# Reading a minibinder interface, one substitution at a time

A proline sits just after a cysteine in a loop of our target, a thioredoxin domain-containing protein from Sphingomonadales. That loop and the neighboring helices form the site for an 86-residue minibinder.

Target sequence: MNVRAFAWLAPLALLACSPDQSPAAPPLEGARIGGSFALTDQDGKRLSDSALAGRYRIMYFGYTFCPDVCPVDVQNLAAGLKLLERSAPALAKRVVPVFITIDPERDTSPVLKQFVSAFHPRMIGLTGTSEEISKVAKEFAIFYQRGKGTADGYMMDHSRQAYLMSPDGKPLALLPQDGTPQAIADEIKRWAK

Starting binder: MDKDYTVREVIMEVLKSLYEEGKLGEFPKELIRHYVRKNKNDELARDQIKNGMAYLKFASEWTKDPDFKKGAIEAKKVLEDLFYEK

Predicted starting complex, target first:
């Protein structure tokens, strides 16, 4: 209903602009986000964080089941990577999209295999024991909890941040998973070299 | 309809209808038609429509809710019929 209220917010943001020409550091440089993990991929194989060494990672935590924002966020992240594959293919080949479930009871390897294949052919889906998922979620500052029951059993509440991680597993930036595919591609290109 | 909907907005309206009403309502069905007819020749949009169909297939196969299942199958069929029209 209130489509015109949006126009008057934009002018005030311009006052924050600075003529500073210095290259910006990655926004999450030095943050305590990330850590070791060993999980089970969509093919039932064990995968550790060390197996991702040398590749940038788009890290997103969610669950496959139920209509909420997760599939839309994952679709946007995948679409952003696909745009980058067209515009900067050498860079994009060094970026791997990773989906980690926060609901391992329902998100088994076969479930994850079908889910991730809907979005990107290189997407890795990771599950594990509840303890393994709790550890990695804490390392990445991901909040989650079981919500209200539904016909499908339950909903999950969870954090929606998507991380861009460096080849050595350090955090670089948040990706705008609720924005456009182009905004996501631009942010990856900004920080991945 | 006179608004340019994104694929995100179309998917969100479909999921809202399936979750809250237990069926694919007329409004999200019309959004699918409008979006596909407008965008089916755009390469990125075609890919996103295919992803949407694959997700709806996934959702219909793994849900335990028979009404959600039926609605997801219907939404996928509407997308397919329009996507593969000449």
């Amino acid at each position: 209903m209130n489509v015109r209220a949006f126009a008057w917010l934009a002018p005030l943001a311009l006052l924050a602009c600075s003529p500073d020409q210095s290259p910006a550091a990655p926004p999450l440089e030095g943050a305590r986000i990330g850590g070791s993990f060993a999980l089970t991929d969509q093919d039932g194989k064990r995968l550790s964080d060390s197996a991702l060494a040398g590749r940038y990672r788009i890290m997103y935590f969610g669950y496959t089941f139920c209509p909420d924002v997760c599939p839309v966020d994952v679709q946007n992240l995948a679409a952003g990577l696909k745009l980058l594959e067209r515009s900067a293919p050498a860079l994009a080949k060094r970026v791997v999209p990773v989906f980690i479930t926060i609901d391992p009871e329902r998100d088994t390897s076969p479930v994850l295999k079908q889910f991730v294949s809907a979005f990107h052919p290189r997407m890795i889906g990771l599950t594990g024991t509840s303890e393994e998922i709790s550890k990695v979620a804490k390392e990445f500052a991901i909040f989650y909890q079981r919500g209200k029951g539904t016909a499908d059993g339950y909903m999950m509440d969870h954090s929606r941040q998507a991380y861009l991680m460096s080849p050595d597993g350090k955090p670089l930036a948040l990706l705008p998973q609720d924005g456009t595919p182009q905004a996501i591609a631009d942010e990856i290109k900004r920080w991945a070299k | 309809m006179d608004k340019d909907y994104t694929v995100r907005e179309v998917i969100m309206e479909v999921l809202k209808s399936l979750y809250e009403e237990g069926k694919l309502g007329e409004f999200p069905k019309e959004l699918i038609r409008h979006y596909v007819r407008k965008n089916k020749n755009d390469e990125l949009a075609r890919d996103q429509i295919k992803n949407g169909m694959a997700y709806l297939k996934f959702a219909s196969e793994w849900t335990k809710d028979p009404d959600f299942k039926k609605g997801a199958i219907e939404a996928k069929k509407v997308l397919e019929d329009l996507f593969y029209e000449k």

Every structure and binding effect here is computed, and nothing has been measured. Each step makes one substitution in the baseline, the best binder so far.

## Step 1: F58->L

The binder's F58, in helix 3, rests against target T64, V111, Q114 and F115. Leucine comes out behind in the prediction and is dropped. No reliable pose emerges, but a smaller side chain may fill this patch less well.

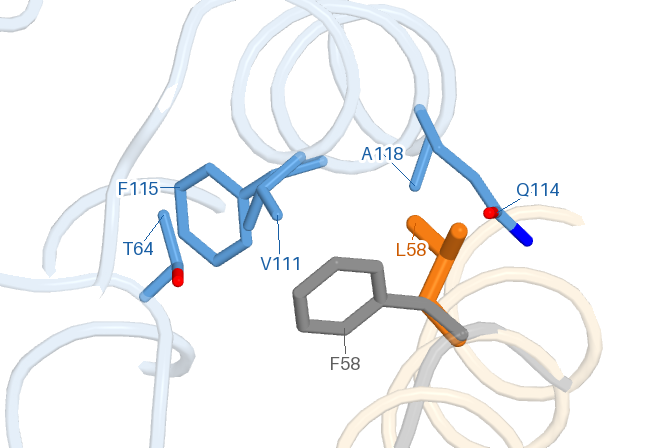
F58->L laid onto the earlier pose, with the old side chain gray, the new one orange, and target residues including V111 and F115 blue. These views use one predicted model apiece and draw its polar contacts as dashes; some don't hold up in repeat predictions, and the text doesn't count them.

## Step 2: N51->S

Also in helix 3, N51 only grazes target Q75, K82, A118 and F119. Predicted binding is greatly improved, and serine enters the baseline. It hydrogen-bonds to the target's A118 backbone, while binder Q48 gains contact with target A79. The shorter side chain probably lets the helix sit more snugly.

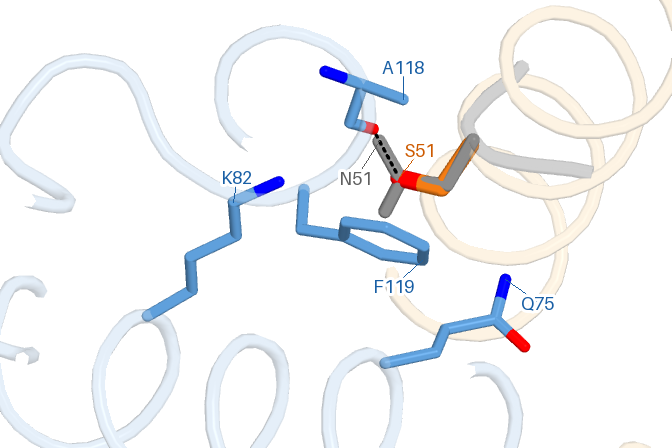
N51->S near target Q75, K82, A118 and F119.

## Step 3: R8->Y

In helix 1, R8 touches target V72 and D178 and forms a salt bridge with D73, close to the like-charged R160. Tyrosine reduces predicted binding, so arginine stays. The ring meets target V72 and N76, and binder L44 loses target P181. Losing the salt bridge may contribute.

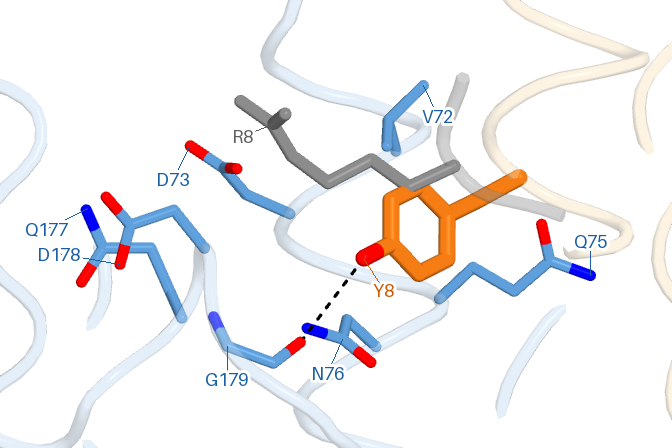
R8->Y near target V72, D73, N76 and D178.

## Step 4: Y19->K

Further along helix 1, Y19 leans on the target's loop proline, P67. The variant falls behind in the prediction and is set aside. Lysine keeps that contact and pairs with target D68, and a binder loop gains contacts with target A151 and D152. These gains leave the result unexplained.

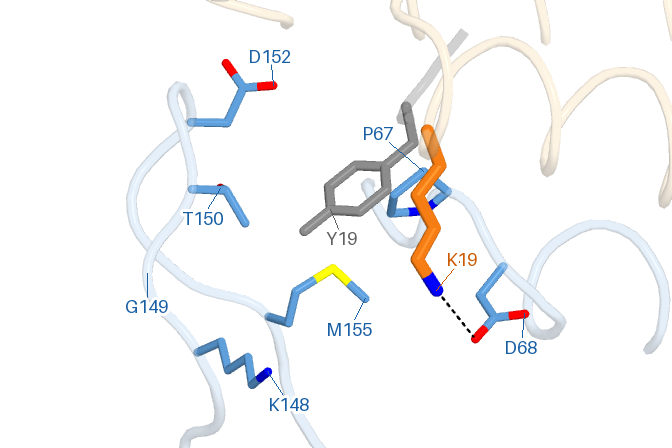
Y19->K near target P67, D68 and M155.

## Step 5: E61->F

E61, in helix 3, hydrogen-bonds to target Q114. With phenylalanine, predicted binding is sharply reduced, and glutamate remains. The pose is uncertain, though a bulky ring unable to make that bond is a plausible cause.

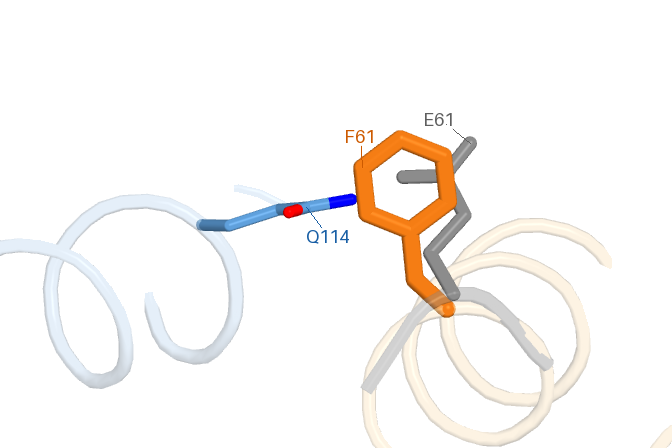
E61->F laid onto the earlier pose beside target Q114.

## Step 6: M12->I

M12, in helix 1, brushes target D68 and V72. Isoleucine comes out behind in the prediction and is not kept. It still skims target V72, so contacts explain little; its branched shape may suit the helix less well.

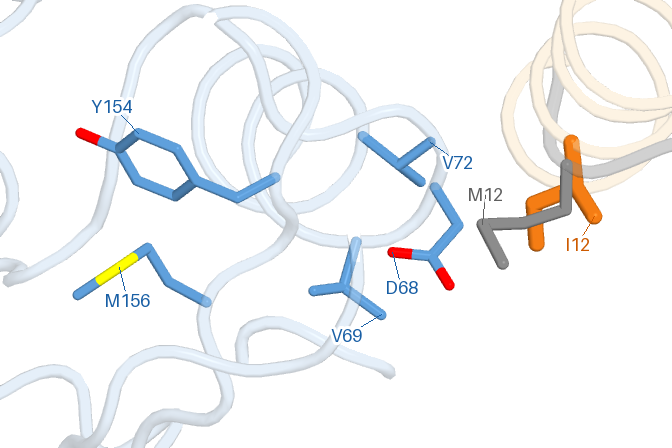
M12->I near target D68, V69 and V72.

## Step 7: T63->F

In the loop after helix 3, T63 makes only faint contact with target F65. Phenylalanine comes out ahead in the prediction and joins the baseline. It lies against target F65 and D152, while binder I11 and L15 pick up target Q75 and D68, respectively. The ring likely covers surface that threonine cannot reach.

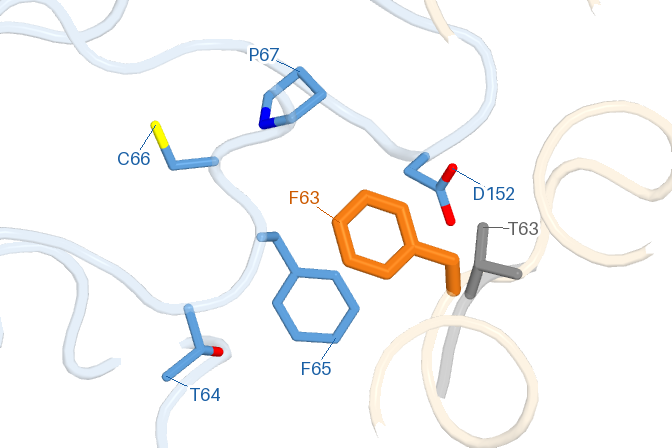
T63->F near target F65, P67 and D152.

## Step 8: F63->S

Serine replaces the new F63, which contacts target F65 and D152. Predicted binding is reduced, so the ring stays. S63 hardly reaches target F65, and binder W62 loses that partner. As with threonine, a small polar side chain seems to leave this space underfilled.

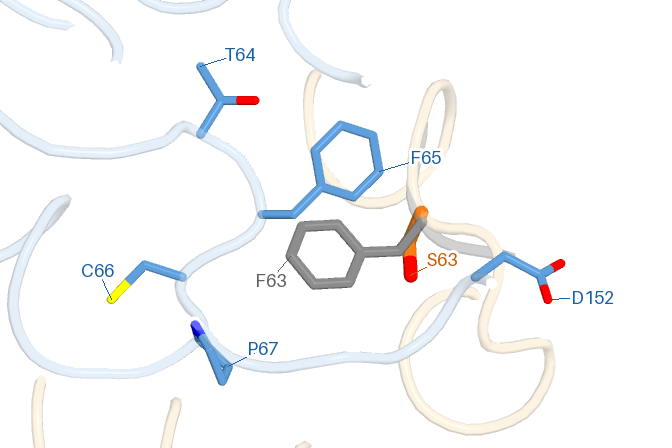
F63->S near target F65, P67 and D152.

## Step 9: V7->F

V7, in helix 1, just reaches target Q75. Phenylalanine improves predicted binding and is carried forward. Its ring settles against that glutamine, which loses its contact with binder I11 and a backbone hydrogen bond with binder Q48. Binder D47 also switches its salt bridge from target K82 to R86. Broader packing at position 7 may outweigh the losses.

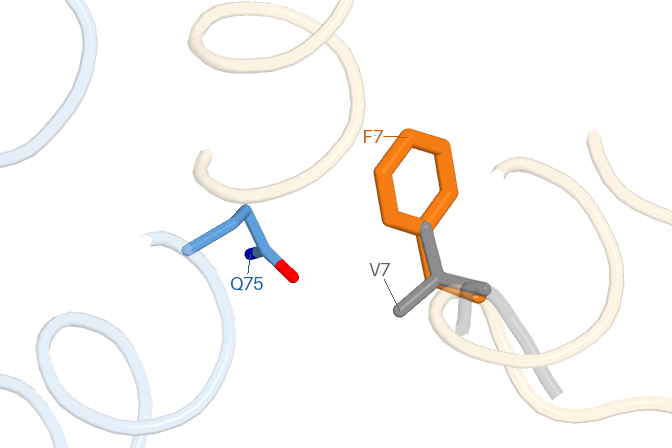
V7->F beside target Q75.

## Step 10: R8->Y

In this baseline, R8 still touches target V72 and D178 near R160, but lacks the D73 salt bridge. Predicted binding is essentially unchanged, and arginine stays. Tyrosine contacts target V72, N76 and D178 and hydrogen-bonds to D73 and R160. With new bonds and no bridge to lose, the swap may cost less than in step 3.

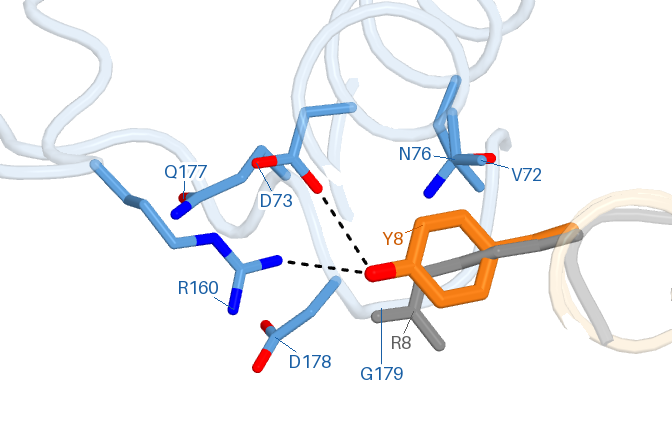
R8->Y near target V72, D73, N76 and R160.

## Step 11: F58->E

F58 still nestles among target T64, V111, Q114 and F115. Glutamate lands far behind in the prediction and is discarded. There is no dependable pose to inspect, but placing a charge on this largely nonpolar patch probably costs more than shrinking to leucine does.

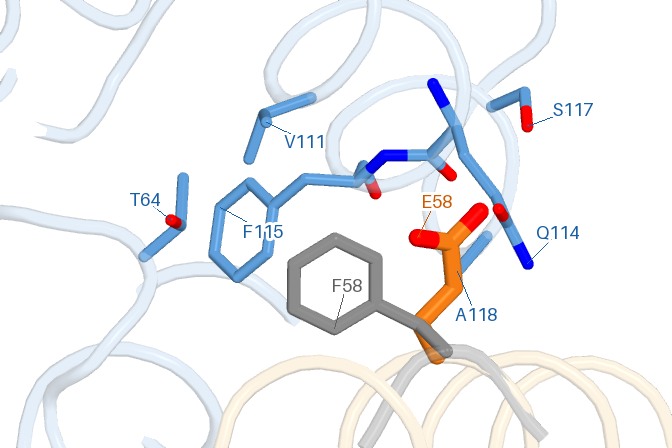
F58->E laid onto the earlier pose near target T64, V111, Q114 and F115.

## Step 12: I11->M

I11, in helix 1, sits against target V72. The prediction puts methionine about level, leaving the baseline as it is. M11 has only a glancing contact there, binder R8 gains target N76, and binder L15 loses target P71. These shifts may roughly cancel.

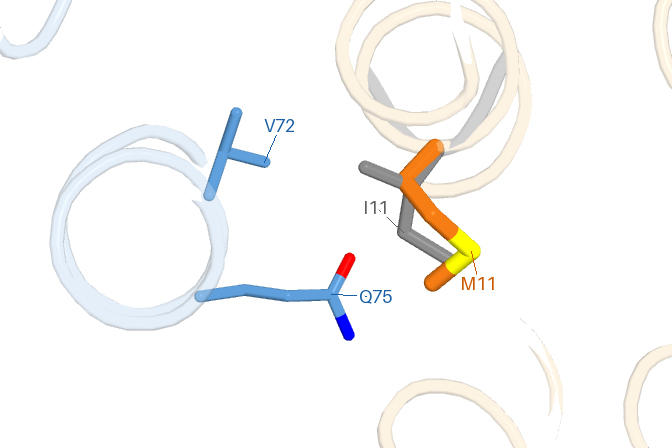
I11->M near target V72 and Q75.

## Step 13: R8->K

Lysine now replaces R8, which rests on target V72 and D178. Predicted binding holds about steady, and arginine is retained. K8 keeps both partners, adds target N76 and hydrogen-bonds to the D178 backbone. Binder I11 and M12 lose their packing against target V72, perhaps offsetting the gains.

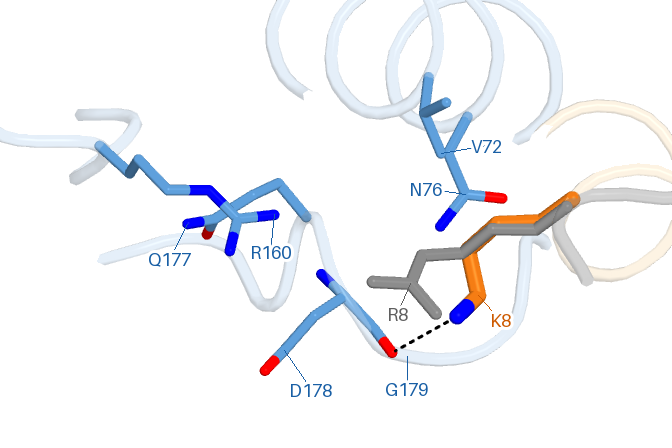
R8->K near target V72, N76 and D178.

## Step 14: F68->D

From helix 4, the binder's F68 covers target P67. Aspartate greatly reduces predicted binding and is rejected. It finds no stable partner on the target, and among other shifts, binder F63 loses target P67 and binder L15 loses target P71. The ring probably both shields the proline and supports nearby packing, jobs that suit a short, charged side chain poorly.

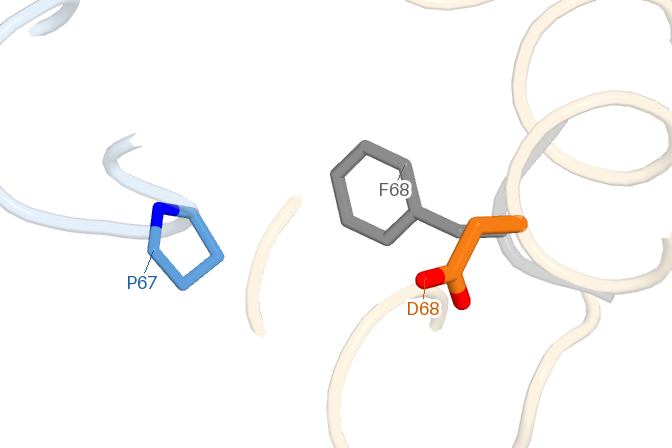
F68->D beside target P67.

## Step 15: W62->R

At the end of helix 3, W62 contacts target F65 and V111 and hydrogen-bonds to Q114. The two versions roughly tie in the prediction, so tryptophan stays. Arginine keeps the packing, hydrogen-bonds to target T64 and the R106 backbone, and forms a salt bridge with D107, while binder D65 loses its backbone bond with target D152. Arginine's long stem and polar tip apparently compensate for the missing rings.

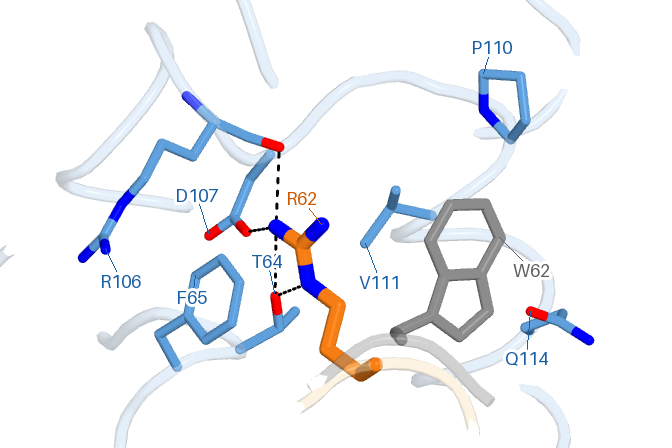
W62->R near target F65, R106, D107 and V111.

## Step 16: F63->Y

F63 now lies against target F65, P67 and D152. Tyrosine leaves predicted binding about the same and is not adopted. It preserves those contacts and adds hydrogen bonds to the target backbone at T64 and C66. The ring seems to do the work, with the new bonds perhaps only repaying the cost of taking a hydroxyl out of water.

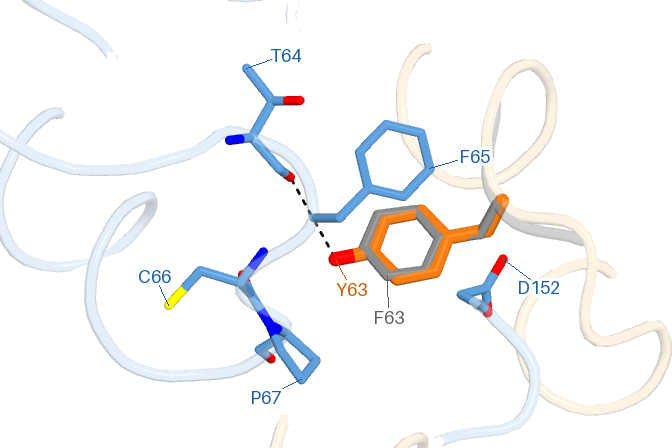
F63->Y near target T64, F65, C66 and P67.

## Step 17: Y19->K

Y19 now touches target M155 as well as P67. This time predicted binding is effectively unchanged, and tyrosine remains. Lysine again contacts target P67 and pairs with D68, so its own contacts do not explain the difference from step 4. The surrounding binder has changed, which may matter.

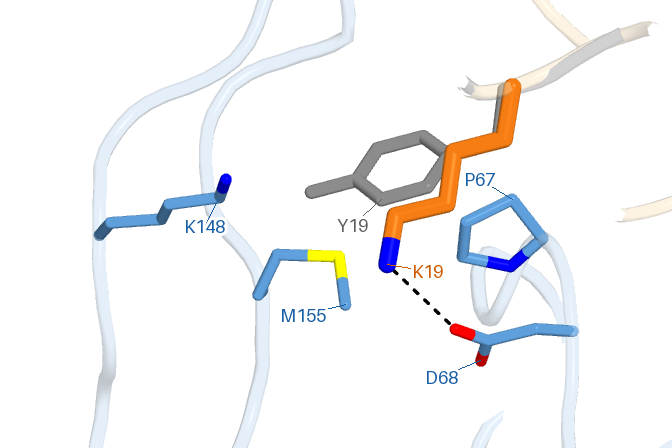
Y19->K near target P67, D68, K148 and M155.

## Step 18: Y19->R

Arginine replaces the same Y19, next to target P67 and M155. It comes out roughly even in the prediction, and the baseline stands. R19 packs against target P67 and D68, with a hydrogen bond to the former's backbone and a salt bridge to the latter. Losing target M155, along with binder L15's contact with target P71, may balance those gains.

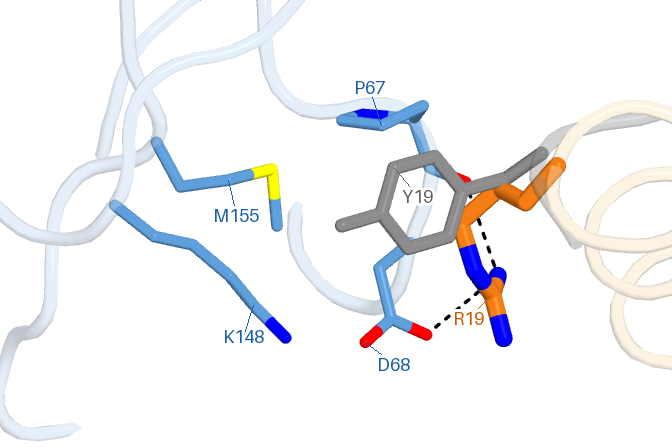
Y19->R near target P67, D68, K148 and M155.

## The resulting design: V7->F/N51->S/T63->F

The best design carries V7->F/N51->S/T63->F and comes out far ahead of the start in the prediction, with a confidently modelled interface.

Final binder: MDKDYTFREVIMEVLKSLYEEGKLGEFPKELIRHYVRKNKNDELARDQIKSGMAYLKFASEWFKDPDFKKGAIEAKKVLEDLFYEK

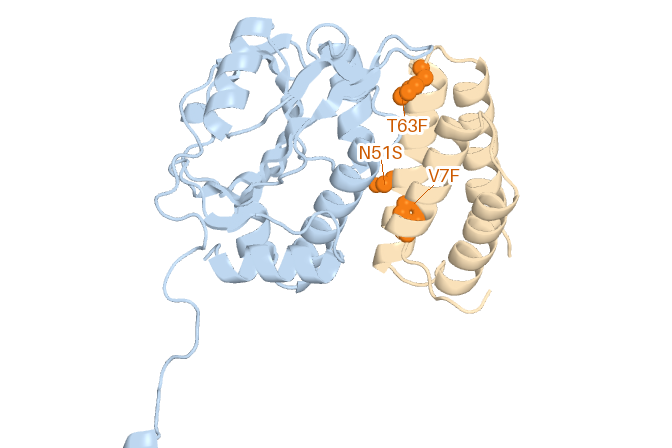
The whole final complex, with the target pale blue, the binder pale orange and the side chains of V7->F/N51->S/T63->F as orange spheres.

## What this target wants

The predictions favor aromatic rings on the binder: F58 against target V111 and F115, F68 over target P67, phenylalanine or tyrosine at 63 beside target F65, and F7 on target Q75. They also favor two polar links, from a small S51 to the target's A118 backbone and from E61 to target Q114.

In the final background, binder positions 8, 11, 19 and 62 tolerate the sizable replacements tried, but added hydrogen bonds and salt bridges bring no clear predicted gain. Tolerance at 8 and 19 depends on the rest of the design.

The largest predicted penalties come from acidic residues at binder positions 58 and 68 and phenylalanine at 61. The predictions also disfavor leucine at 58, isoleucine at 12 and a small polar side chain at 63.